# Mutating a minibinder against a DUF2442 domain protein

The target was a DUF2442 domain-containing protein from Betaproteobacteria, and the starting design was a helical minibinder of 94 residues.

Target sequence: MIWVTDAKALPGFCLWVRFSDNTEGEVDLKNFVANDPRPIVAALRDPAAFAAIRVEMDTVVWANGFDLAPEFLRAKARTHASA

Starting binder sequence: SREELIDYYVEELERLAKEGATAEEIVEKLREIYKELGGNEEIMREVLKKYVERAPELAEKLIEEYQKLGLVQPGASLINVLIKYYEEWKAKNQ

Computed backbone of the complex, before any changes:
Amino acid sequence: MIWVTDAKALPGFCLWVRFSDNTEGEVDLKNFVANDPRPIVAALRDPAAFAAIRVEMDTVVWANGFDLAPEFLRAKARTHASA
Amino acid sequence: SREELIDYYVEELERLAKEGATAEEIVEKLREIYKELGGNEEIMREVLKKYVERAPELAEKLIEEYQKLGLVQPGASLINVLIKYYEEWKAKNQ
Repeated sequence: MIWVTDAKALPGFCLWVRFSDNTEGEVDLKNFVANDPRPIVAALRDPAAFAAIRVEMDTVVWANGFDLAPEFLRAKARTHASA
Repeated sequence: SREELIDYYVEELERLAKEGATAEEIVEKLREIYKELGGNEEIMREVLKKYVERAPELAEKLIEEYQKLGLVQPGASLINVLIKYYEEWKAKNQ
């Protein structure tokens, strides 16, 4: 089982994320944020709102209360990091 | 006391689950508890850990039902920690 130990917002609706196994990756959330119809996710289309993250309870949490599972972040980081 | 508060919340979660609450309703209750705790991660982790210890079958069901909703549902942080404690409990009790 993995979890998030650190995270930072990057330009272009991306995150840098470090996981419990000390791996790091960039997670591209541009399409996720653009295409998800839920109001709590739509709010993150504002770049300032997207950048307002913290690590809380072992994962990335946004100031508006949205959060993502570490496994979701890991899966997208793997795709991005292979570039 | 801290212990009494933790027991109160665990009992509320057990009652809600036994009354047939959906995974979404239980996750919303977890978010309410966390807010009532002022975002105190240490106490919230103790609530989640004790819930697993007292009601491992209810915790397993919640985890399974939440995962069927997808990994992008609100409450991922609280469920992720619950999963962590459930896996620890399972390793000790296999």

All structures and binding effects described here were computed, not measured.

The binder's Y34, E41, M44, R45, L78 and V81, from helices 2, 3 and 5, gathered around target M57. Binder R45 and K84 formed salt bridges with the neighboring target D58. Binder G75, A76 and S77 hydrogen-bonded to target D67, while the binder's loop residue V72 rested against target F32, L68 and F72.

Each variant was made from and compared with the best design so far, called the reference.

## Y34L and E41D

The Y34L/E41D variant was predicted to bind more weakly than the starting design. Binder Y34 and E41 had both lain against target E56 and M57, with hydrogen bonds to E56 and the M57 backbone, respectively. Shorter side chains may have fallen short of these partners, but the new pose was uncertain.

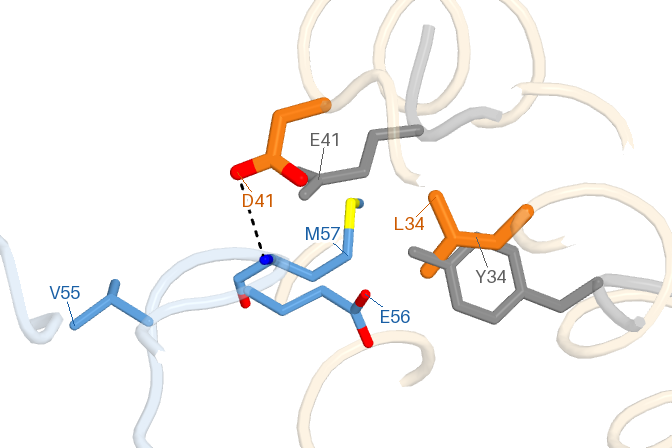
Binder Y34L and E41D near target V55, E56 and M57, with old side chains gray, new ones orange and target residues blue. Only one of the repeated predictions is pictured each time, with dashes for its possible hydrogen bonds; only those that persist from model to model count as bonds in the text.

## R31P and E41I

Combining R31P with E41I made binding far less likely, by the model, and gave no reliable pose. Binder R31 had hydrogen-bonded to the backbone of target G65. Proline cannot replace that bond and may have distorted helix 2, while isoleucine lacks the polar tip of binder E41.

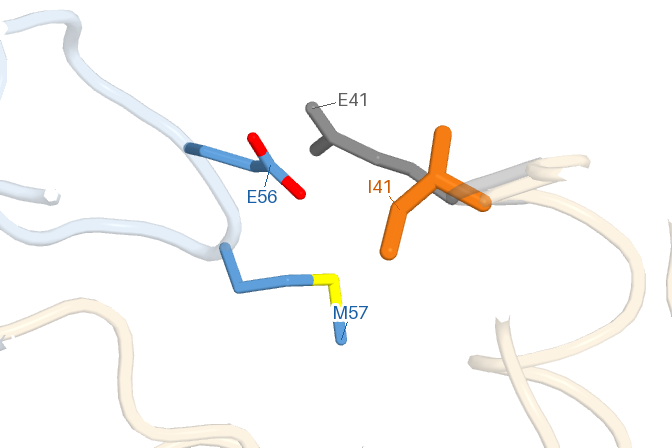
Binder E41I beside target E56 and M57, with the variant overlaid on the reference pose.

## E41K and K84M

With E41K and K84M, predicted binding was much weaker. Lysine offered an opposite charge to target E56, but methionine could not keep binder K84's salt bridge to target D58. That loss may have outweighed any benefit, although the complex was too uncertain to tell.

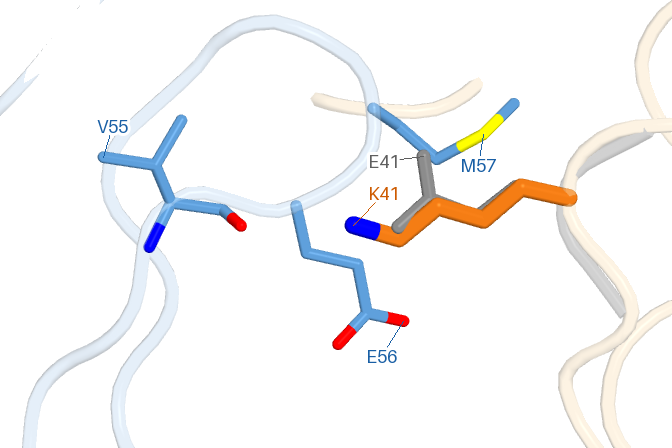
Binder E41K, superimposed on the reference pose, near target V55, E56 and M57.

## Y34I and S77I

The Y34I/S77I variant was far less likely to bind, by the model, which could not place it reliably. Both mutations removed hydroxyls that had bonded to acidic target residues, E56 for binder Y34 and D67 for binder S77. Branched hydrocarbons probably suited those surroundings poorly.

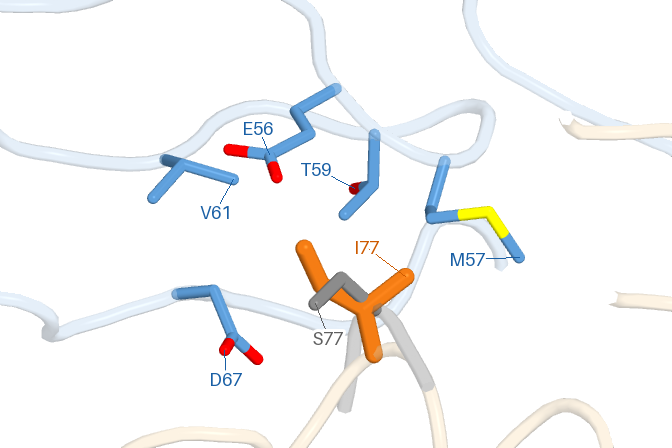
Binder S77I among target M57, T59 and D67.

## R45V and N80L

Together, R45V and N80L greatly weakened predicted binding. Valine could not reproduce binder R45's salt bridge to target D58, a plausible cause. Binder N80 had touched target P70, but without a dependable pose, leucine's contribution there was unknown.

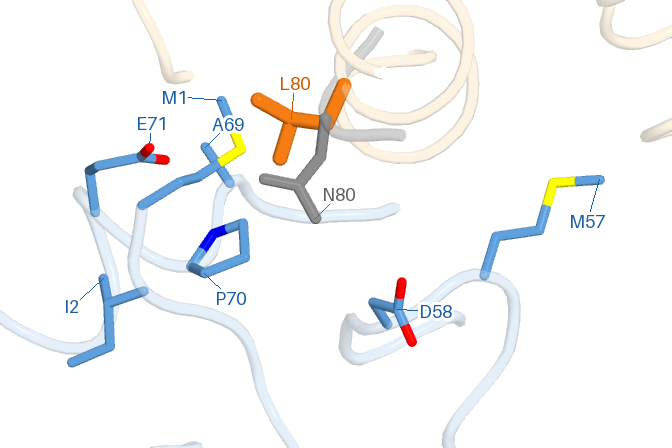
Binder N80L near target M1, D58, P70 and E71.

## Y34F and M44R

The variant carrying Y34F and M44R was predicted to bind much more weakly, so the starting design remained the reference. Phenylalanine lacked the hydroxyl that had bonded to target E56, and arginine put a charge where binder M44 had met hydrophobic target M57. The pose was unresolved, and the two effects could not be separated.

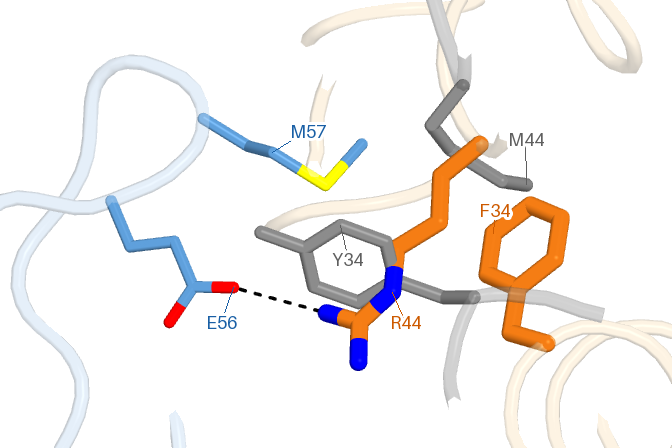
Binder Y34F and M44R beside target E56 and M57.

## V47I and N80F

The V47I/N80F variant was predicted to bind more tightly and became the reference. Whereas binder N80 had touched only target P70, F80 also reached target M1, W3, D58 and E71. The broad aromatic ring probably filled space that asparagine had left open. Binder position 47 made no consistent target contact before or after, but an indirect contribution remained possible, and both mutations were carried forward.

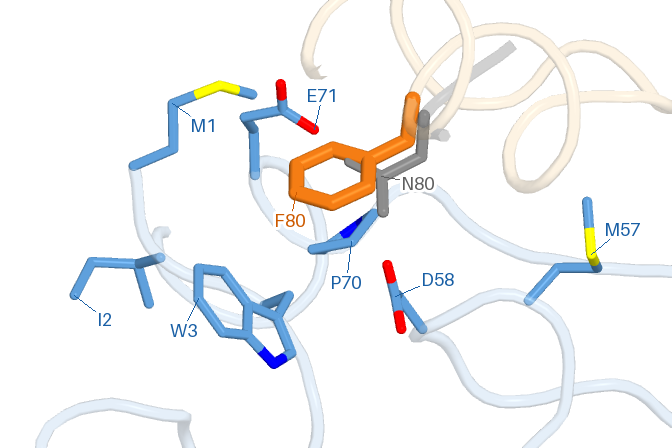
Binder N80F among target M1, W3, D58, P70 and E71.

## S77T and I83R

Adding S77T and I83R weakened predicted binding relative to the new reference. Binder T77 kept its hydrogen bonds to target D67 but lost serine's packing against that residue. Binder R83 still touched target M1 and gained a salt bridge to target E71. Threonine's extra methyl may have fitted poorly, and the added salt bridge was not enough to make the pair favorable.

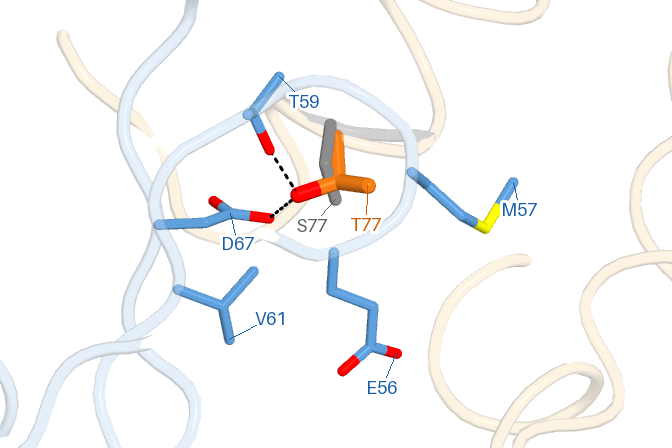
Binder S77T near target M57, T59 and D67.

## R45Y

On its own, R45Y made binding far less likely, by the model, and left no trustworthy pose. Arginine had laid its hydrocarbon stem against target M57 and paired its charged tip with target D58. Tyrosine offers packing surface but no positive charge, suggesting that bulk alone was insufficient here.

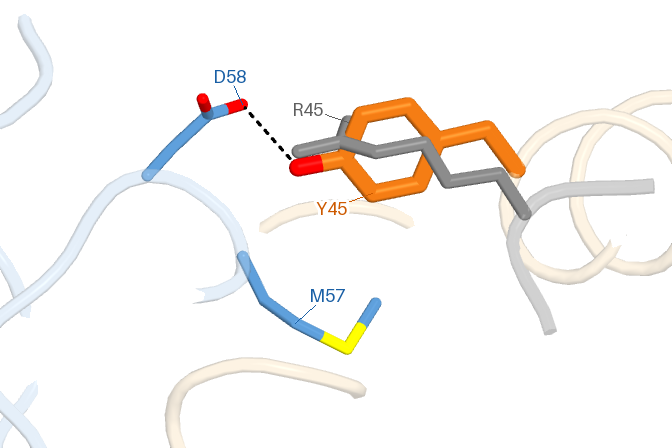
Binder R45Y beside target M57 and D58.

## L13I

The L13I mutation left predicted binding about the same and was not kept. Neither side chain at this position in binder helix 1 made lasting contact with the target, which fitted the neutral result.

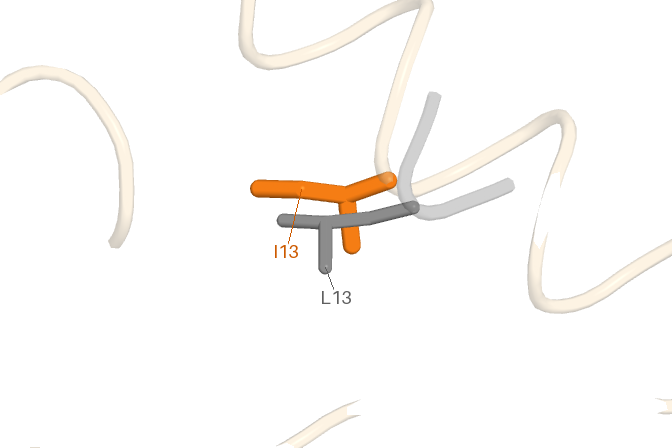
Binder L13I, with no target residue near enough to be drawn.

## V72M and F80L

Predicted binding fell sharply with V72M and F80L. Leucine probably could not span the target surface from M1 and W3 to P70 as binder F80 had, and the longer methionine may have crowded target F32, L68 and F72. No reliable structure emerged to support either explanation.

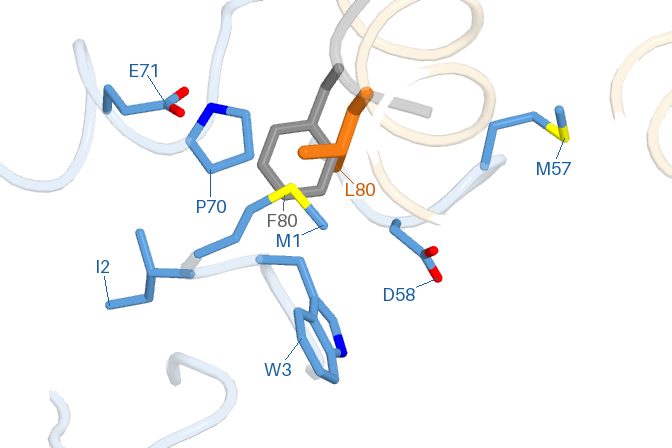
Binder F80L near target M1, W3, D58 and P70.

## R31V and R45L

The R31V/R45L variant was predicted to bind far more weakly, and its placement was uncertain. In the reference, binder R31 only grazed target I40 and G65, whereas binder R45 formed a salt bridge to target D58. Losing that bridge seemed the likelier cause, in line with R45Y.

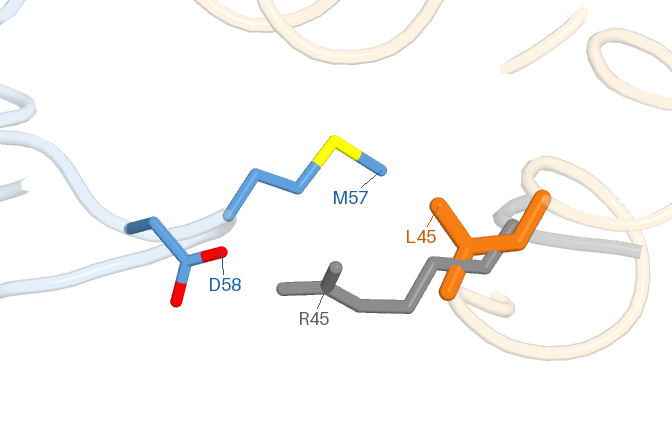
Binder R45L next to target M57 and D58.

## K84Y

The single mutation K84Y made binding less likely, by the model. Tyrosine kept contact with target M1 but lost lysine's packing against target W3 and its salt bridge to target D58. A flexible, positive side chain apparently served this mixed surface better than a ring.

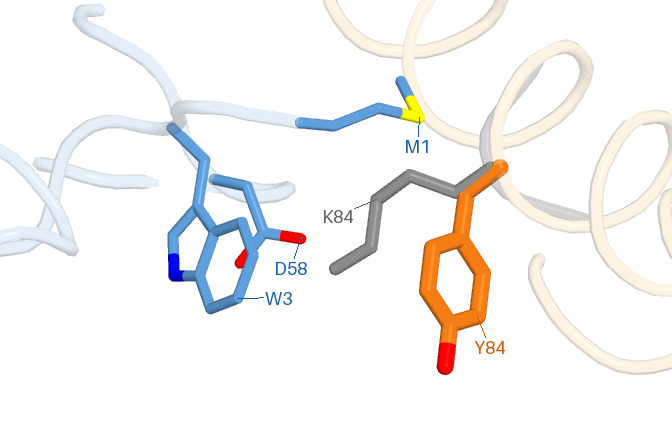
Binder K84Y with target M1, W3 and D58.

## V72W and A76I

With V72W and A76I, the binder was predicted to bind more weakly. Binder W72 retained the backbone hydrogen bond to target R38 and contact with target F72, but lost target F32 and L68. Binder I76 added packing against target D67. Tryptophan may have been too large to settle where valine had.

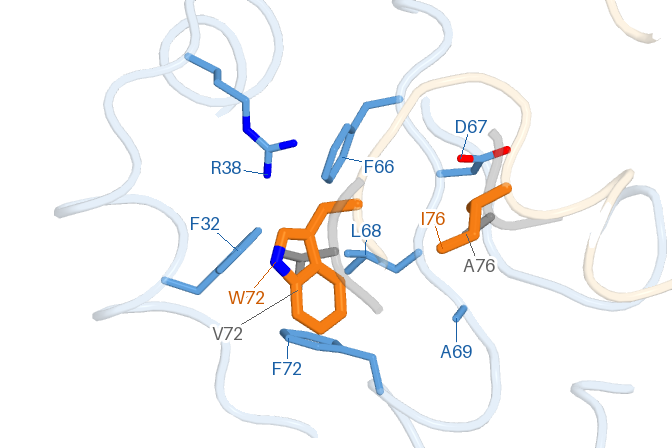
Binder V72W and A76I near target F32, R38, D67, L68 and F72.

## V72T

The V72T variant was predicted to bind much more tightly and became the reference. Threonine, similar to valine in shape, preserved the packing against target F32, L68 and F72 and the backbone bond to target R38. Its hydroxyl added a further hydrogen bond to R38. Gaining a polar partner without adding bulk probably explained the improvement, which came despite binder F80 losing contact with target E71.

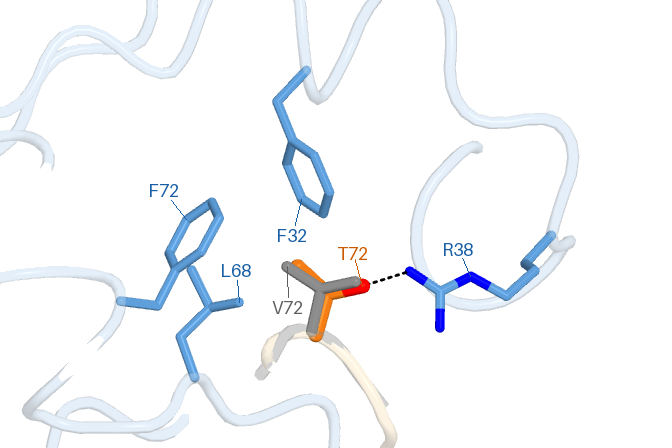
Binder V72T among target F32, R38, L68 and F72.

## G75A and V81A

Introducing G75A and V81A weakened predicted binding. Binder A75 lost glycine's backbone hydrogen bond to target D67, and binder A81 scarcely reached target M57. Binder M44, L71 and S77 also lost packing against target M57, E71 and D67, respectively. A less flexible loop, a smaller helix side chain or both may have loosened the wider fit.

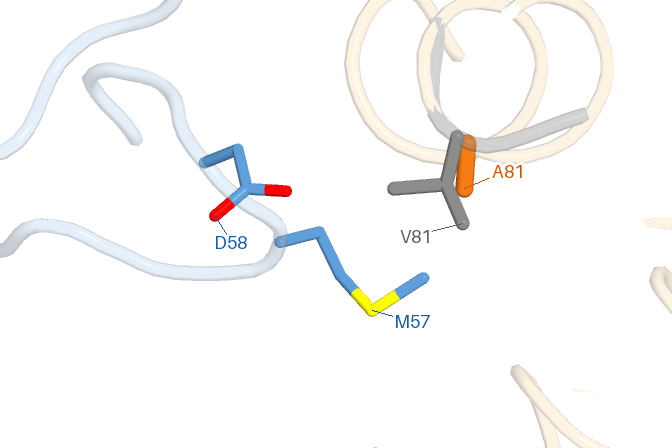
Binder V81A beside target M57 and D58.

## Y34F and I83S

The Y34F/I83S variant was more likely to bind, by the model, and both mutations were kept. Binder F34 still lay against target E56 and M57, without the hydrogen bond, while binder S83 only brushed target M1. These local losses did not explain the gain.

A small shift in fit may have helped: binder L71, F80 and V81 gained packing against target A69, E71 and D58, respectively, although binder A76 and S77 lost packing against target D67. The result also pointed to M44R as the likelier problem in the earlier Y34F pairing.

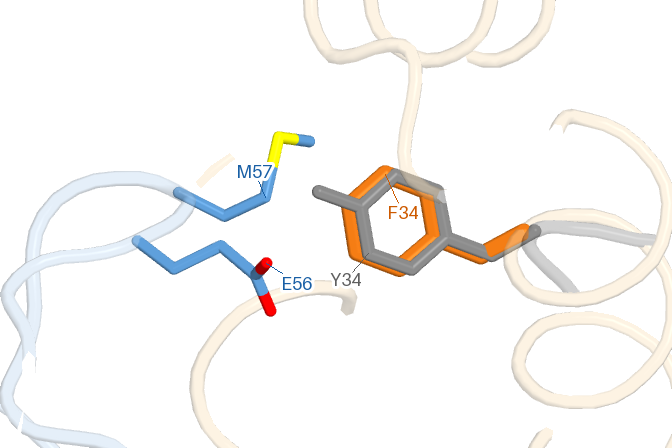
Binder Y34F next to target E56 and M57.

## R45N

With R45N, predicted binding was far weaker, and the reference stood. The short, neutral asparagine hardly reached target M57 and made no salt bridge to target D58. Polarity alone apparently could not replace arginine's length and charge.

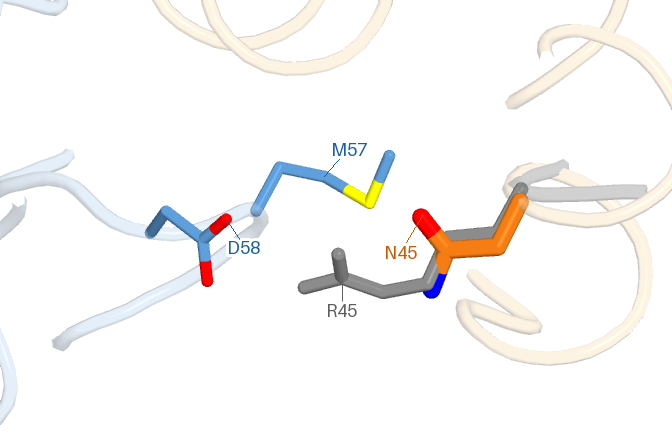
Binder R45N near target M57 and D58.

## The resulting design

The best design carried Y34F, V47I, V72T, N80F and I83S. It was predicted to bind much more tightly than the starting design, with a confidently modelled interface.

Final binder sequence: SREELIDYYVEELERLAKEGATAEEIVEKLREIFKELGGNEEIMREILKKYVERAPELAEKLIEEYQKLGLTQPGASLIFVLSKYYEEWKAKNQ

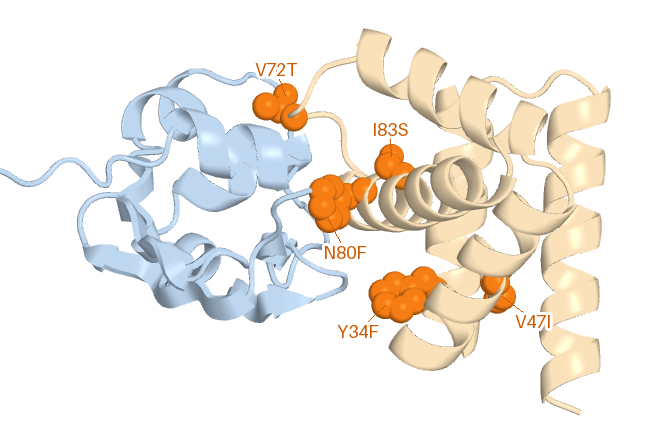
The final complex, with the target pale blue, the binder pale orange and the Y34F, V47I, V72T, N80F and I83S side chains as orange spheres.

## What this target wants from a binder

The predictions favored a hydrophobic enclosure for target M57, built from binder F34, M44, L78 and V81, next to long, positive side chains at binder 45 and 84 for target D58. They also favored a small, branched side chain with a hydroxyl at binder 72, able to pack while bonding to target R38. Paired mutations supported, less directly, an aromatic ring at binder 80 between target W3 and P70, and keeping binder G75 and S77 for hydrogen bonds to target D67.

The clearest change to avoid was removing a charged partner of target D58, especially binder R45. Bulkier residues at binder 72, a charge at 44, nonaromatic residues at 34 and replacements for E41 were also disfavored, though each was tested only alongside another mutation.